Researcher: The target is a DUF1918 domain-containing protein from Agromyces, possibly just one domain of it: MEVIELRQTRELAAGDTLVNVHGRRFEVTKLVRVGRGIRVHYLTPEGDPGFFTAAPDAMSRVAAPIVVGSHAA

The starting nanobody is: QVQLQESGGGLVQPGGSLRLSCIASGRTSIINEFGWFRQVPGKERTFVSGILWSTSDTYYVNSVKGRFTISRDRAKNTVYLQMNSLKPEDTAVYYCAASSISDYESYWGQGTQVTVSS

Modelled complex:
């Protein structure tokens, strides 16, 4: 089971799942600092690349799985 | 729904220039960022440049800094990529992309071929 949380962009990590307002899910693949912002790279369910750039403290919608056992953090 | 249409690709010699255009239509009010990606056969699509729609902040992959310039015309919902000092390694299909933070969605054009060859 997953919950939707708001997470600062600087706190995103590869493997996180972004969820849009329509319920589509996107896997974060990396974050790259670009000037005063962070570019977030992600994959669609179809495997296509996507991106956005946001301030480090901007909030993103993240599906956070209930942690059963250890998750790298 | 957002639709993107690229134009301006073609064949050019090393050291030459091309200007790509991308016209957005549909629900363009939801777009927060435009970008250009490129893809070479057998490799993944990679980021080239991006522009935040509201602030005009621009971003580039290191290999194109100083050679490529992204820009916009807000009145026409159009984004440009001025590509100068082109090298054979710039040969790729270039895709215009748009991103909506509210949707966490990316929208893609059909791609336009850029070939840099002597």
């Amino acid at each position: 089971m997953e919950v939707i949380e708001l997470r600062q962009t600087r706190e995103l990590a590869a493997g996180d799942t972004l969820v849009n307002v329509h319920g589509r899910r996107f896997e974060v693949t990396k974050l790259v600092r670009v000037g005063r912002g962070i570019r977030v790279h992600y994959l669609t369910p179809e495997g296509d690349p996507g991106f956005f750039t946001a301030a480090p403290d901007a909030m993103s919608r993240v599906a956070a799985p209930i942690v059963v056992g250890s998750h790298a953090a | 729904q957002v639709q993107l249409q690229e134009s301006g690709g073609g064949l050019v010699q090393p050291g030459g220039s091309l200007r790509l255009s991308c016209i957005a239509s549909g629900r363009t009010s939801i777009i927060n960022e435009f970008g250009w990606f490129r893809q070479v056969p057998g490799k993944e699509r990679t980021f080239v440049s991006g522009i935040l729609w509201s602030t005009s902040d621009t971003y580039y992959v290191n290999s194109v800094k100083g050679r490529f310039t992204i820009s916009r015309d807000r009145a026409k919902n159009t984004v440009y990529l001025q590509m100068n000092s082109l090298k054979p390694e710039d040969t790729a299909v270039y895709y215009c992309a748009a991103s909506s933070i509210s949707d966490y969605e990316s929208y893609w054009g059909q791609g336009t071929q850029v070939t840099v060859s002597s």

How does it sit?

Modeller: All structures and outcomes here are inferred from computer predictions, not measured. Numbering runs sequentially along each chain, with no antibody scheme. The binder's E33, F37, A97 and S99 gather around the target's F51, on a strand. In CDR3, Y104 lies against target V19, N20, F26 and F52, while CDR2 reaches target V34 and T53.

Researcher: Binder S99, in CDR3, touches target F51 and hydrogen-bonds to its backbone. Does S99A do anything to binding?

Modeller: Not really, it's predicted to be neutral, so serine stays. Alanine loses the hydrogen bond but still meets F51, suggesting the hydroxyl is dispensable here.

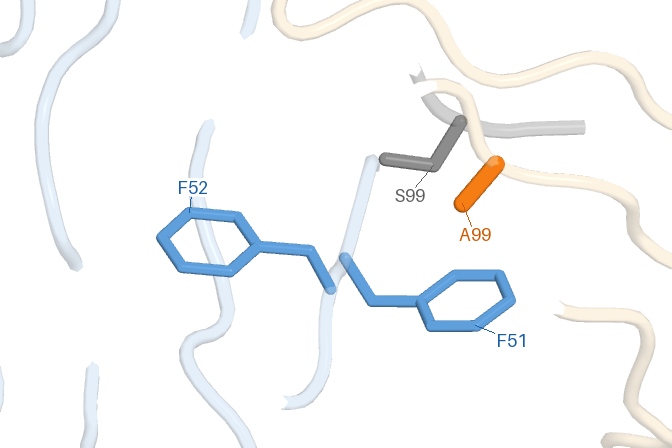
S99A beside target F51 and F52, with the old side chain gray, the new one orange and target residues blue. These views use one predicted model apiece and draw its polar contacts as dashes; the description keeps to bonds found in a majority of the models.

Researcher: Binder E33, in CDR1, touches target F51 and T53 and hydrogen-bonds to T53's side chain and backbone. S106, in CDR3, bonds to target Y42. Would E33K with S106G be worth keeping?

Modeller: No, predicted binding declines sharply, and no reliable pose emerges. Lysine cannot accept hydrogen bonds as glutamate does, and glycine has no hydroxyl. Either could be responsible.

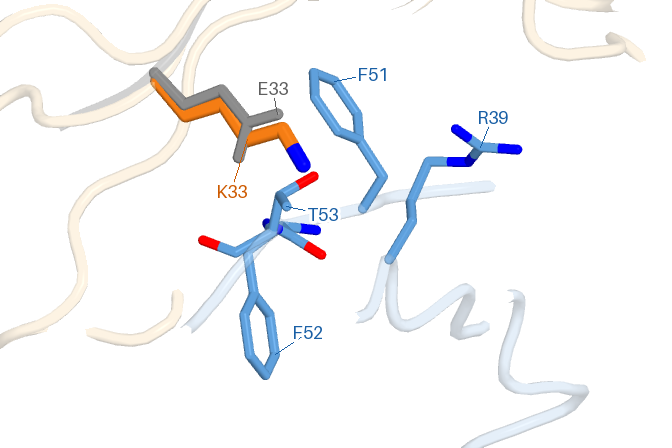
E33K, overlaid on the earlier pose, near target R39, F51, F52 and T53.

Researcher: Compare E33R alone, replacing that same partner of T53, with the starting design. Which binds more tightly?

Modeller: The starting design, by a wide predicted margin. The variant finds no convincing placement. Arginine probably breaks the bonds to T53 and brings positive charge near target R39.

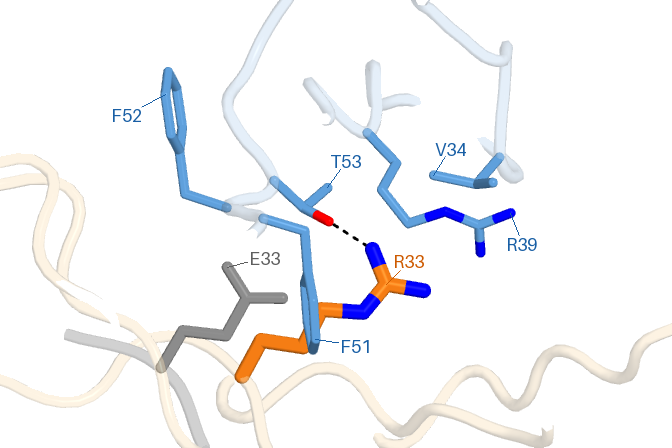
E33R near target V34, R39, F51, F52 and T53.

Researcher: Binder S106 bonds to target Y42 through both side chain and backbone. Is binding enhanced by S106T?

Modeller: Yes, the prediction improves, and this becomes the working design. Threonine keeps a side-chain bond to Y42, nestles against target G50 and F51, and bonds to F51's backbone. Its methyl group plausibly fills space while steadying the hydroxyl.

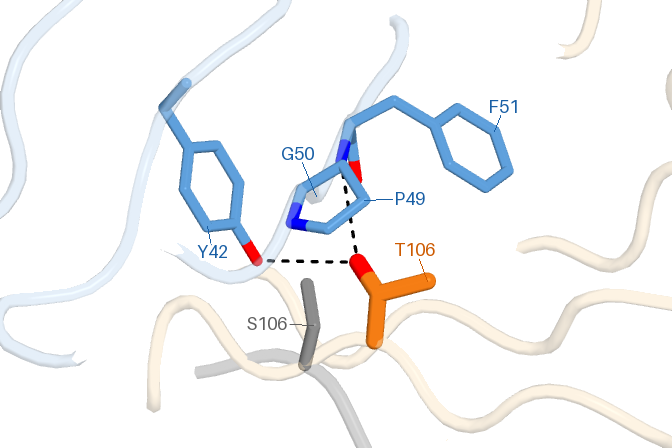
S106T among target Y42, P49, G50 and F51.

Researcher: Suppose E33L and S99G were present, replacing the binder residues that bond to target T53 and F51. Would this be a poorer binder?

Modeller: Yes, a much poorer one in the model, with no dependable pose. Leucine cannot make glutamate's hydrogen bonds, and glycine may loosen CDR3. Their effects can't be separated.

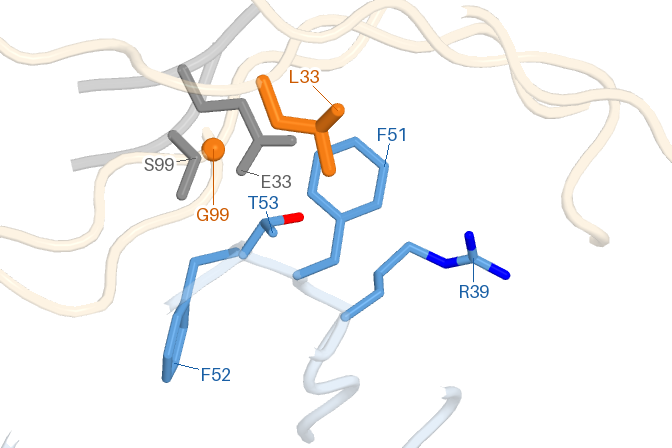
E33L and S99G near target R39, F51, F52 and T53.

Researcher: Binder D103, in CDR3, bonds to target N20 through its backbone. Does D103N do anything to binding?

Modeller: Yes, it's predicted to strengthen it, and it joins the working design. The backbone bond is unchanged, so contacts don't explain the gain. Perhaps a neutral amide is easier to accommodate than a charge.

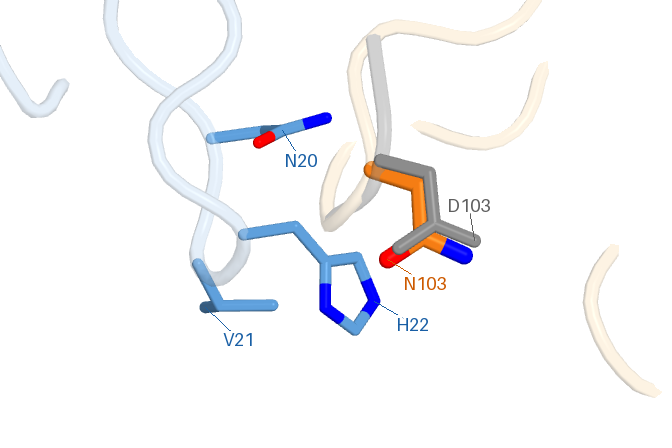
D103N beside target N20, V21 and H22.

Researcher: Binder A97, at the base of CDR3, rests against target F51. Would A97F be worth keeping?

Modeller: No, computed binding falls steeply. Phenylalanine still meets F51, but the pose shifts. Binder E33 loses its contact with F51, S99 its bond there, and F37 its contact with target H41. New contacts, including binder W108 against F51, don't compensate. The ring is probably too bulky.

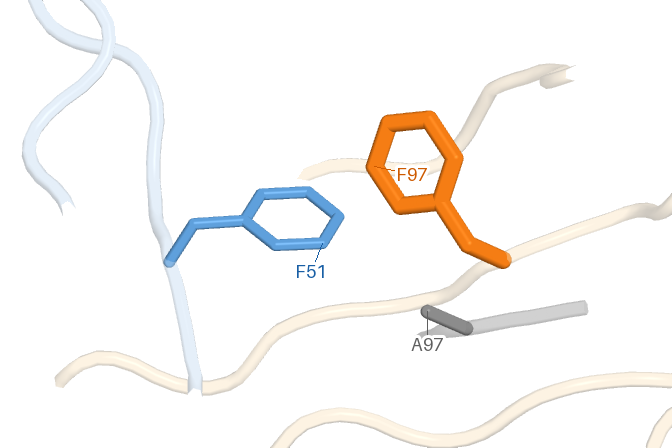
A97F against target F51.

Researcher: Binder Y59, in CDR2, lies against target V34 and T53. Which binds more tightly, Y59H or the working design?

Modeller: The Y59H variant is predicted to, so it is carried forward. Histidine touches only V34, and binder Y104 loses its contact with target V19 and its bond to R61's backbone. The smaller ring may fit better, but the contacts don't account for the gain.

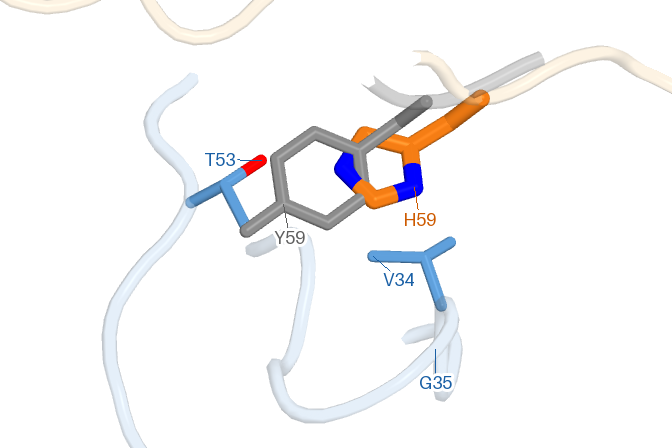
Y59H near target V34, G35 and T53.

Researcher: Binder D57, in CDR2, just grazes target R36, and S99 still bonds to F51's backbone. Is binding enhanced by D57N with S99D?

Modeller: No, it's greatly diminished in the prediction, and the pose is uncertain. Burying a charge against F51 could be costly, though losing the acid near R36 may also matter.

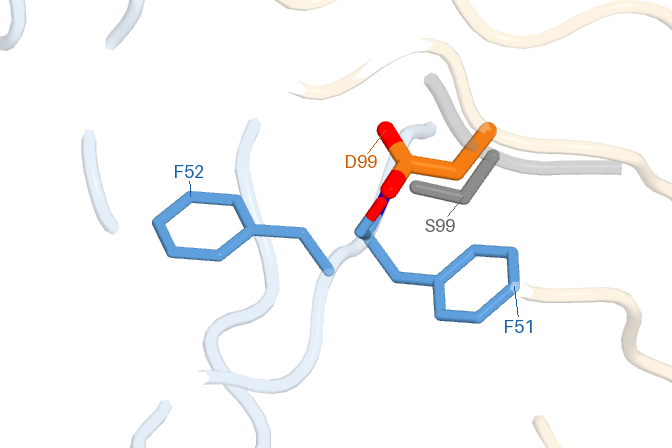
S99D beside target F51 and F52.

Researcher: Binder T106 contacts target Y42, G50 and F51. Suppose T106S restored the serine. Would binding be poorer?

Modeller: Yes, far poorer by prediction, so threonine stays. Serine keeps the hydrogen bonds to Y42 and F51's backbone but loses the snug fit against G50 and F51. That points to the methyl group as important.

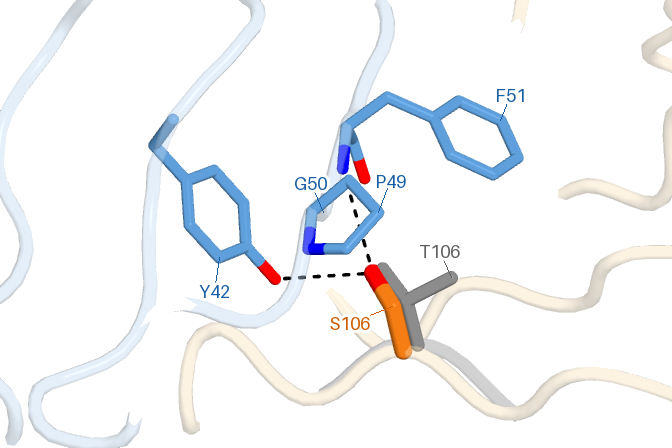
T106S among target Y42, P49, G50 and F51.

Researcher: Binder H59 touches target V34, and A97 touches F51. Does H59I with A97I do anything to binding?

Modeller: Yes, it's expected to weaken it severely, leaving no trustworthy pose. Crowding at 97 would agree with the phenylalanine result, but losing histidine could contribute.

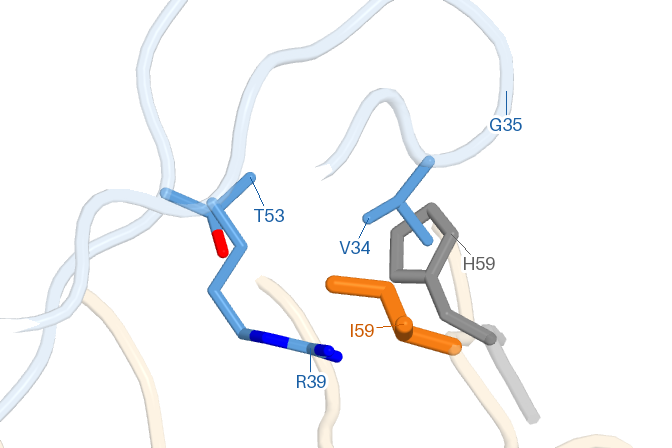
H59I near target V34, G35, R39 and T53.

Researcher: Would T106Y, replacing the threonine tucked against target Y42, G50 and F51, be worth keeping?

Modeller: No, modelled binding drops heavily, and the binder has no settled position. Tyrosine has a hydroxyl, but at the end of a ring that likely overfills this space.

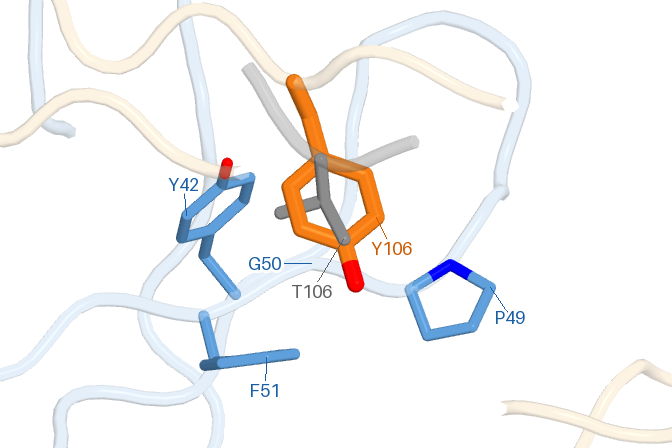
T106Y among target Y42, P49, G50 and F51.

Researcher: In CDR3, N103 and E105 now bond through their backbones to target N20 and Y42, respectively. Which binds more tightly, N103K with E105Y or the working design?

Modeller: The working design, by far, in the prediction. The variant yields no credible pose. Backbone bonds depend on loop shape, which either side chain might disturb.

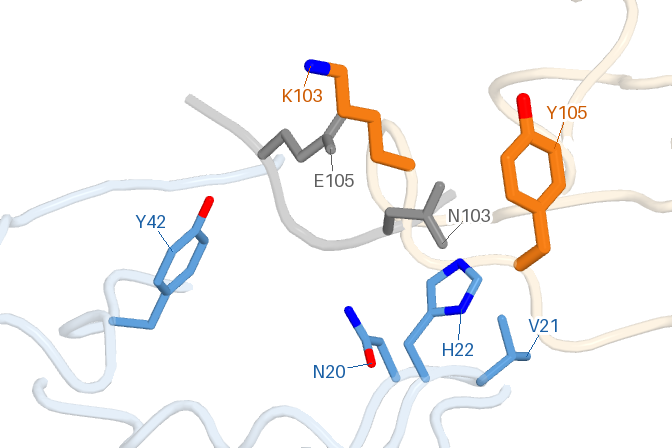
N103K and E105Y near target N20, V21, H22 and Y42.

Researcher: In CDR2, L52 leans on target T53, and D57 skims R36. Is binding enhanced by L52Q with D57W?

Modeller: Yes, predicted binding improves, and both swaps enter the working design. Glutamine bonds to T53's backbone, and tryptophan covers target V34 and R36. Binder H59 also gains hydrogen bonds to target R39 and T53. CDR2 seems better seated, though neither swap can be credited alone.

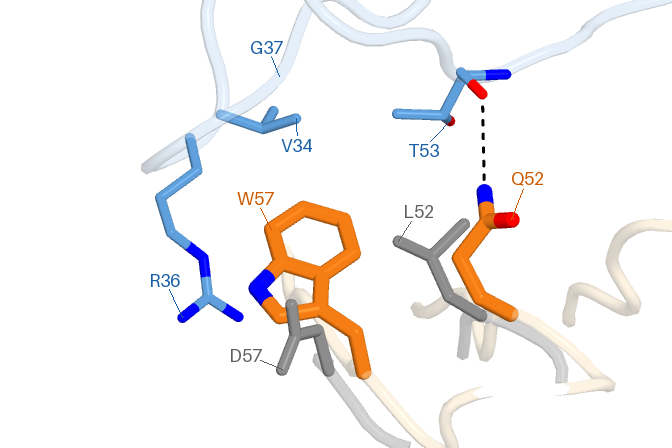
D57W and L52Q near target V34, R36, G37 and T53.

Researcher: Binder F34, in CDR1, hardly reaches target F51. Suppose F34Y were present. Would this be a poorer binder?

Modeller: No, it's predicted to be about as good as before, and the working design stands. Tyrosine is equally peripheral, so its hydroxyl apparently adds little.

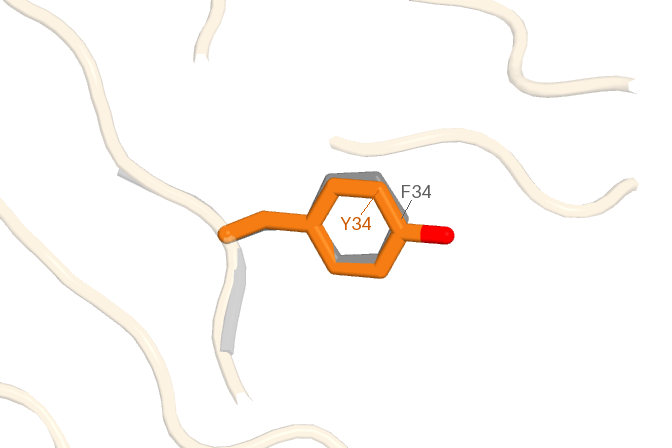
F34Y, with no target residue close enough to draw.

Researcher: Now pair F34Y, at that marginal contact, with S100N, in CDR3, where serine makes no consistent target contact. Does that do anything to binding?

Modeller: Yes, the model has it strengthening, and both are kept. Y34 still only brushes F51, and N100 finds no stable partner on the target. Since F34Y alone is neutral, S100N or the combination seems responsible, perhaps through loop shape. The contacts offer no explanation.

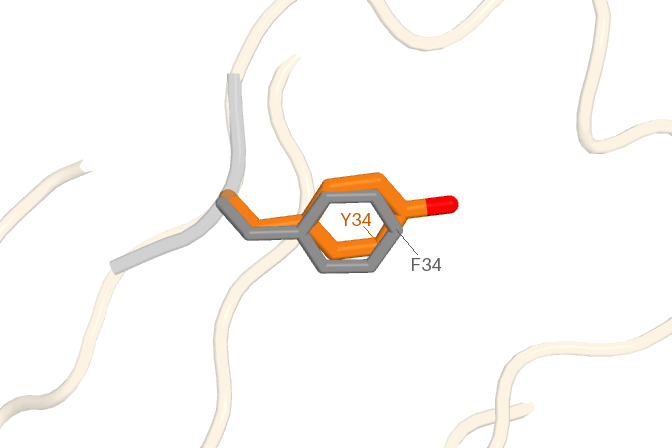
F34Y in the paired design, with no target residue near enough to show.

Researcher: Binder N103 has its backbone bond to target N20, and T106 bonds to Y42 and F51. Would N103L with T106I be worth keeping?

Modeller: No, predicted binding declines greatly. Leucine retains the N20 bond, and isoleucine still fits against G50 and F51, but threonine's hydrogen bonds vanish, as does binder E105's bond to Y42. Binder F47 gains contact with target H41. The missing hydroxyl is a likely cause, though leucine may share the blame.

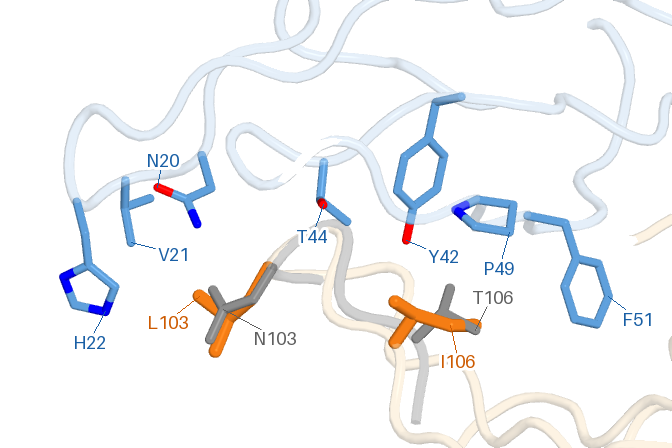
T106I and N103L near target N20, V21, H22, Y42, T44, P49 and F51.

Researcher: Binder Y104 now sits among target L18, V19, N20, F26, Y42 and F52, bonding to Y42 and R61's backbone. T106 still bonds to Y42 and F51. Which binds more tightly, Y104D with T106I or the working design?

Modeller: The working design is predicted to, by a long way. The variant can't be placed with confidence. Aspartate would put a charge in a largely hydrophobic patch, and isoleucine again removes the hydroxyl, so neither cost is isolated.

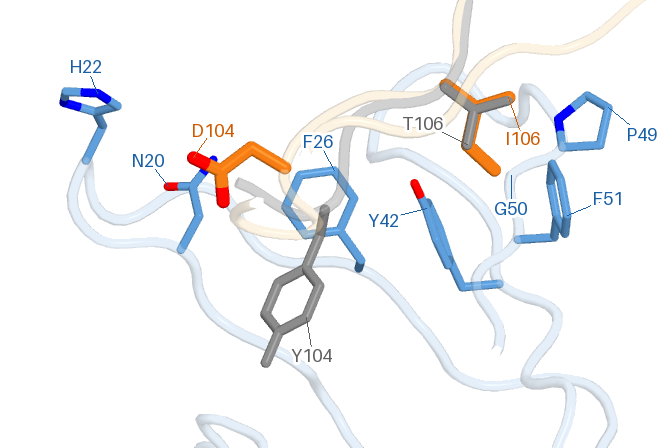
Y104D and T106I, overlaid on the earlier pose, near target N20, H22, F26, Y42, P49, G50 and F51.

Researcher: Which design is best overall?

Modeller: The one carrying F34Y, L52Q, D57W, Y59H, S100N, D103N and S106T. Its interface is confidently modelled, and its predicted binding is far better than the start's. Its sequence is: QVQLQESGGGLVQPGGSLRLSCIASGRTSIINEYGWFRQVPGKERTFVSGIQWSTSWTHYVNSVKGRFTISRDRAKNTVYLQMNSLKPEDTAVYYCAASNISNYETYWGQGTQVTVSS

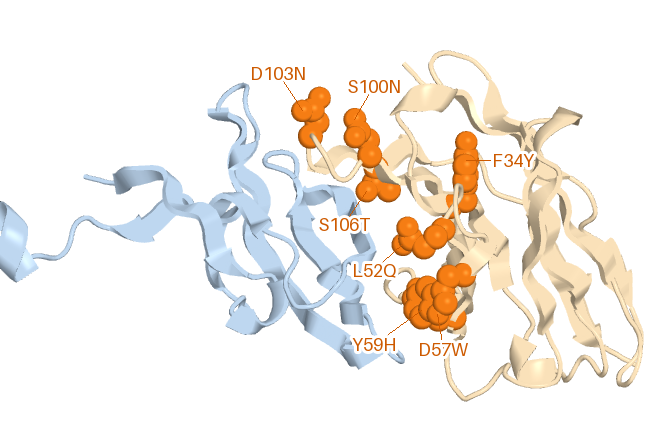
The final complex, with the target pale blue, the binder pale orange and side chains changed from the start as orange spheres.

Researcher: What does this target want from a binder?

Modeller: The predictions favor a close fit along the target's P49 to T53 stretch. On the binder, that means glutamate at 33 to bond with T53, small residues at 97 and 99 against F51, and threonine at 106, offering both hydroxyl and methyl. Framework F37, F47 and W108 support these contacts.

They also favor neutral asparagine at 103, while Y104 fills the hydrophobic patch around target F26 and F52, though it is never swapped alone. In CDR2, Q52, W57 and H59 together suit target T53, V34 and R39. Y34 with N100 helps for unclear reasons.

Avoid positive charge at 33, bulk at 97, and shrinking or enlarging 106. Charge at 99 or 104 and hydrophobic replacements for E33 or T106 also look unfavorable, though that evidence comes from paired swaps.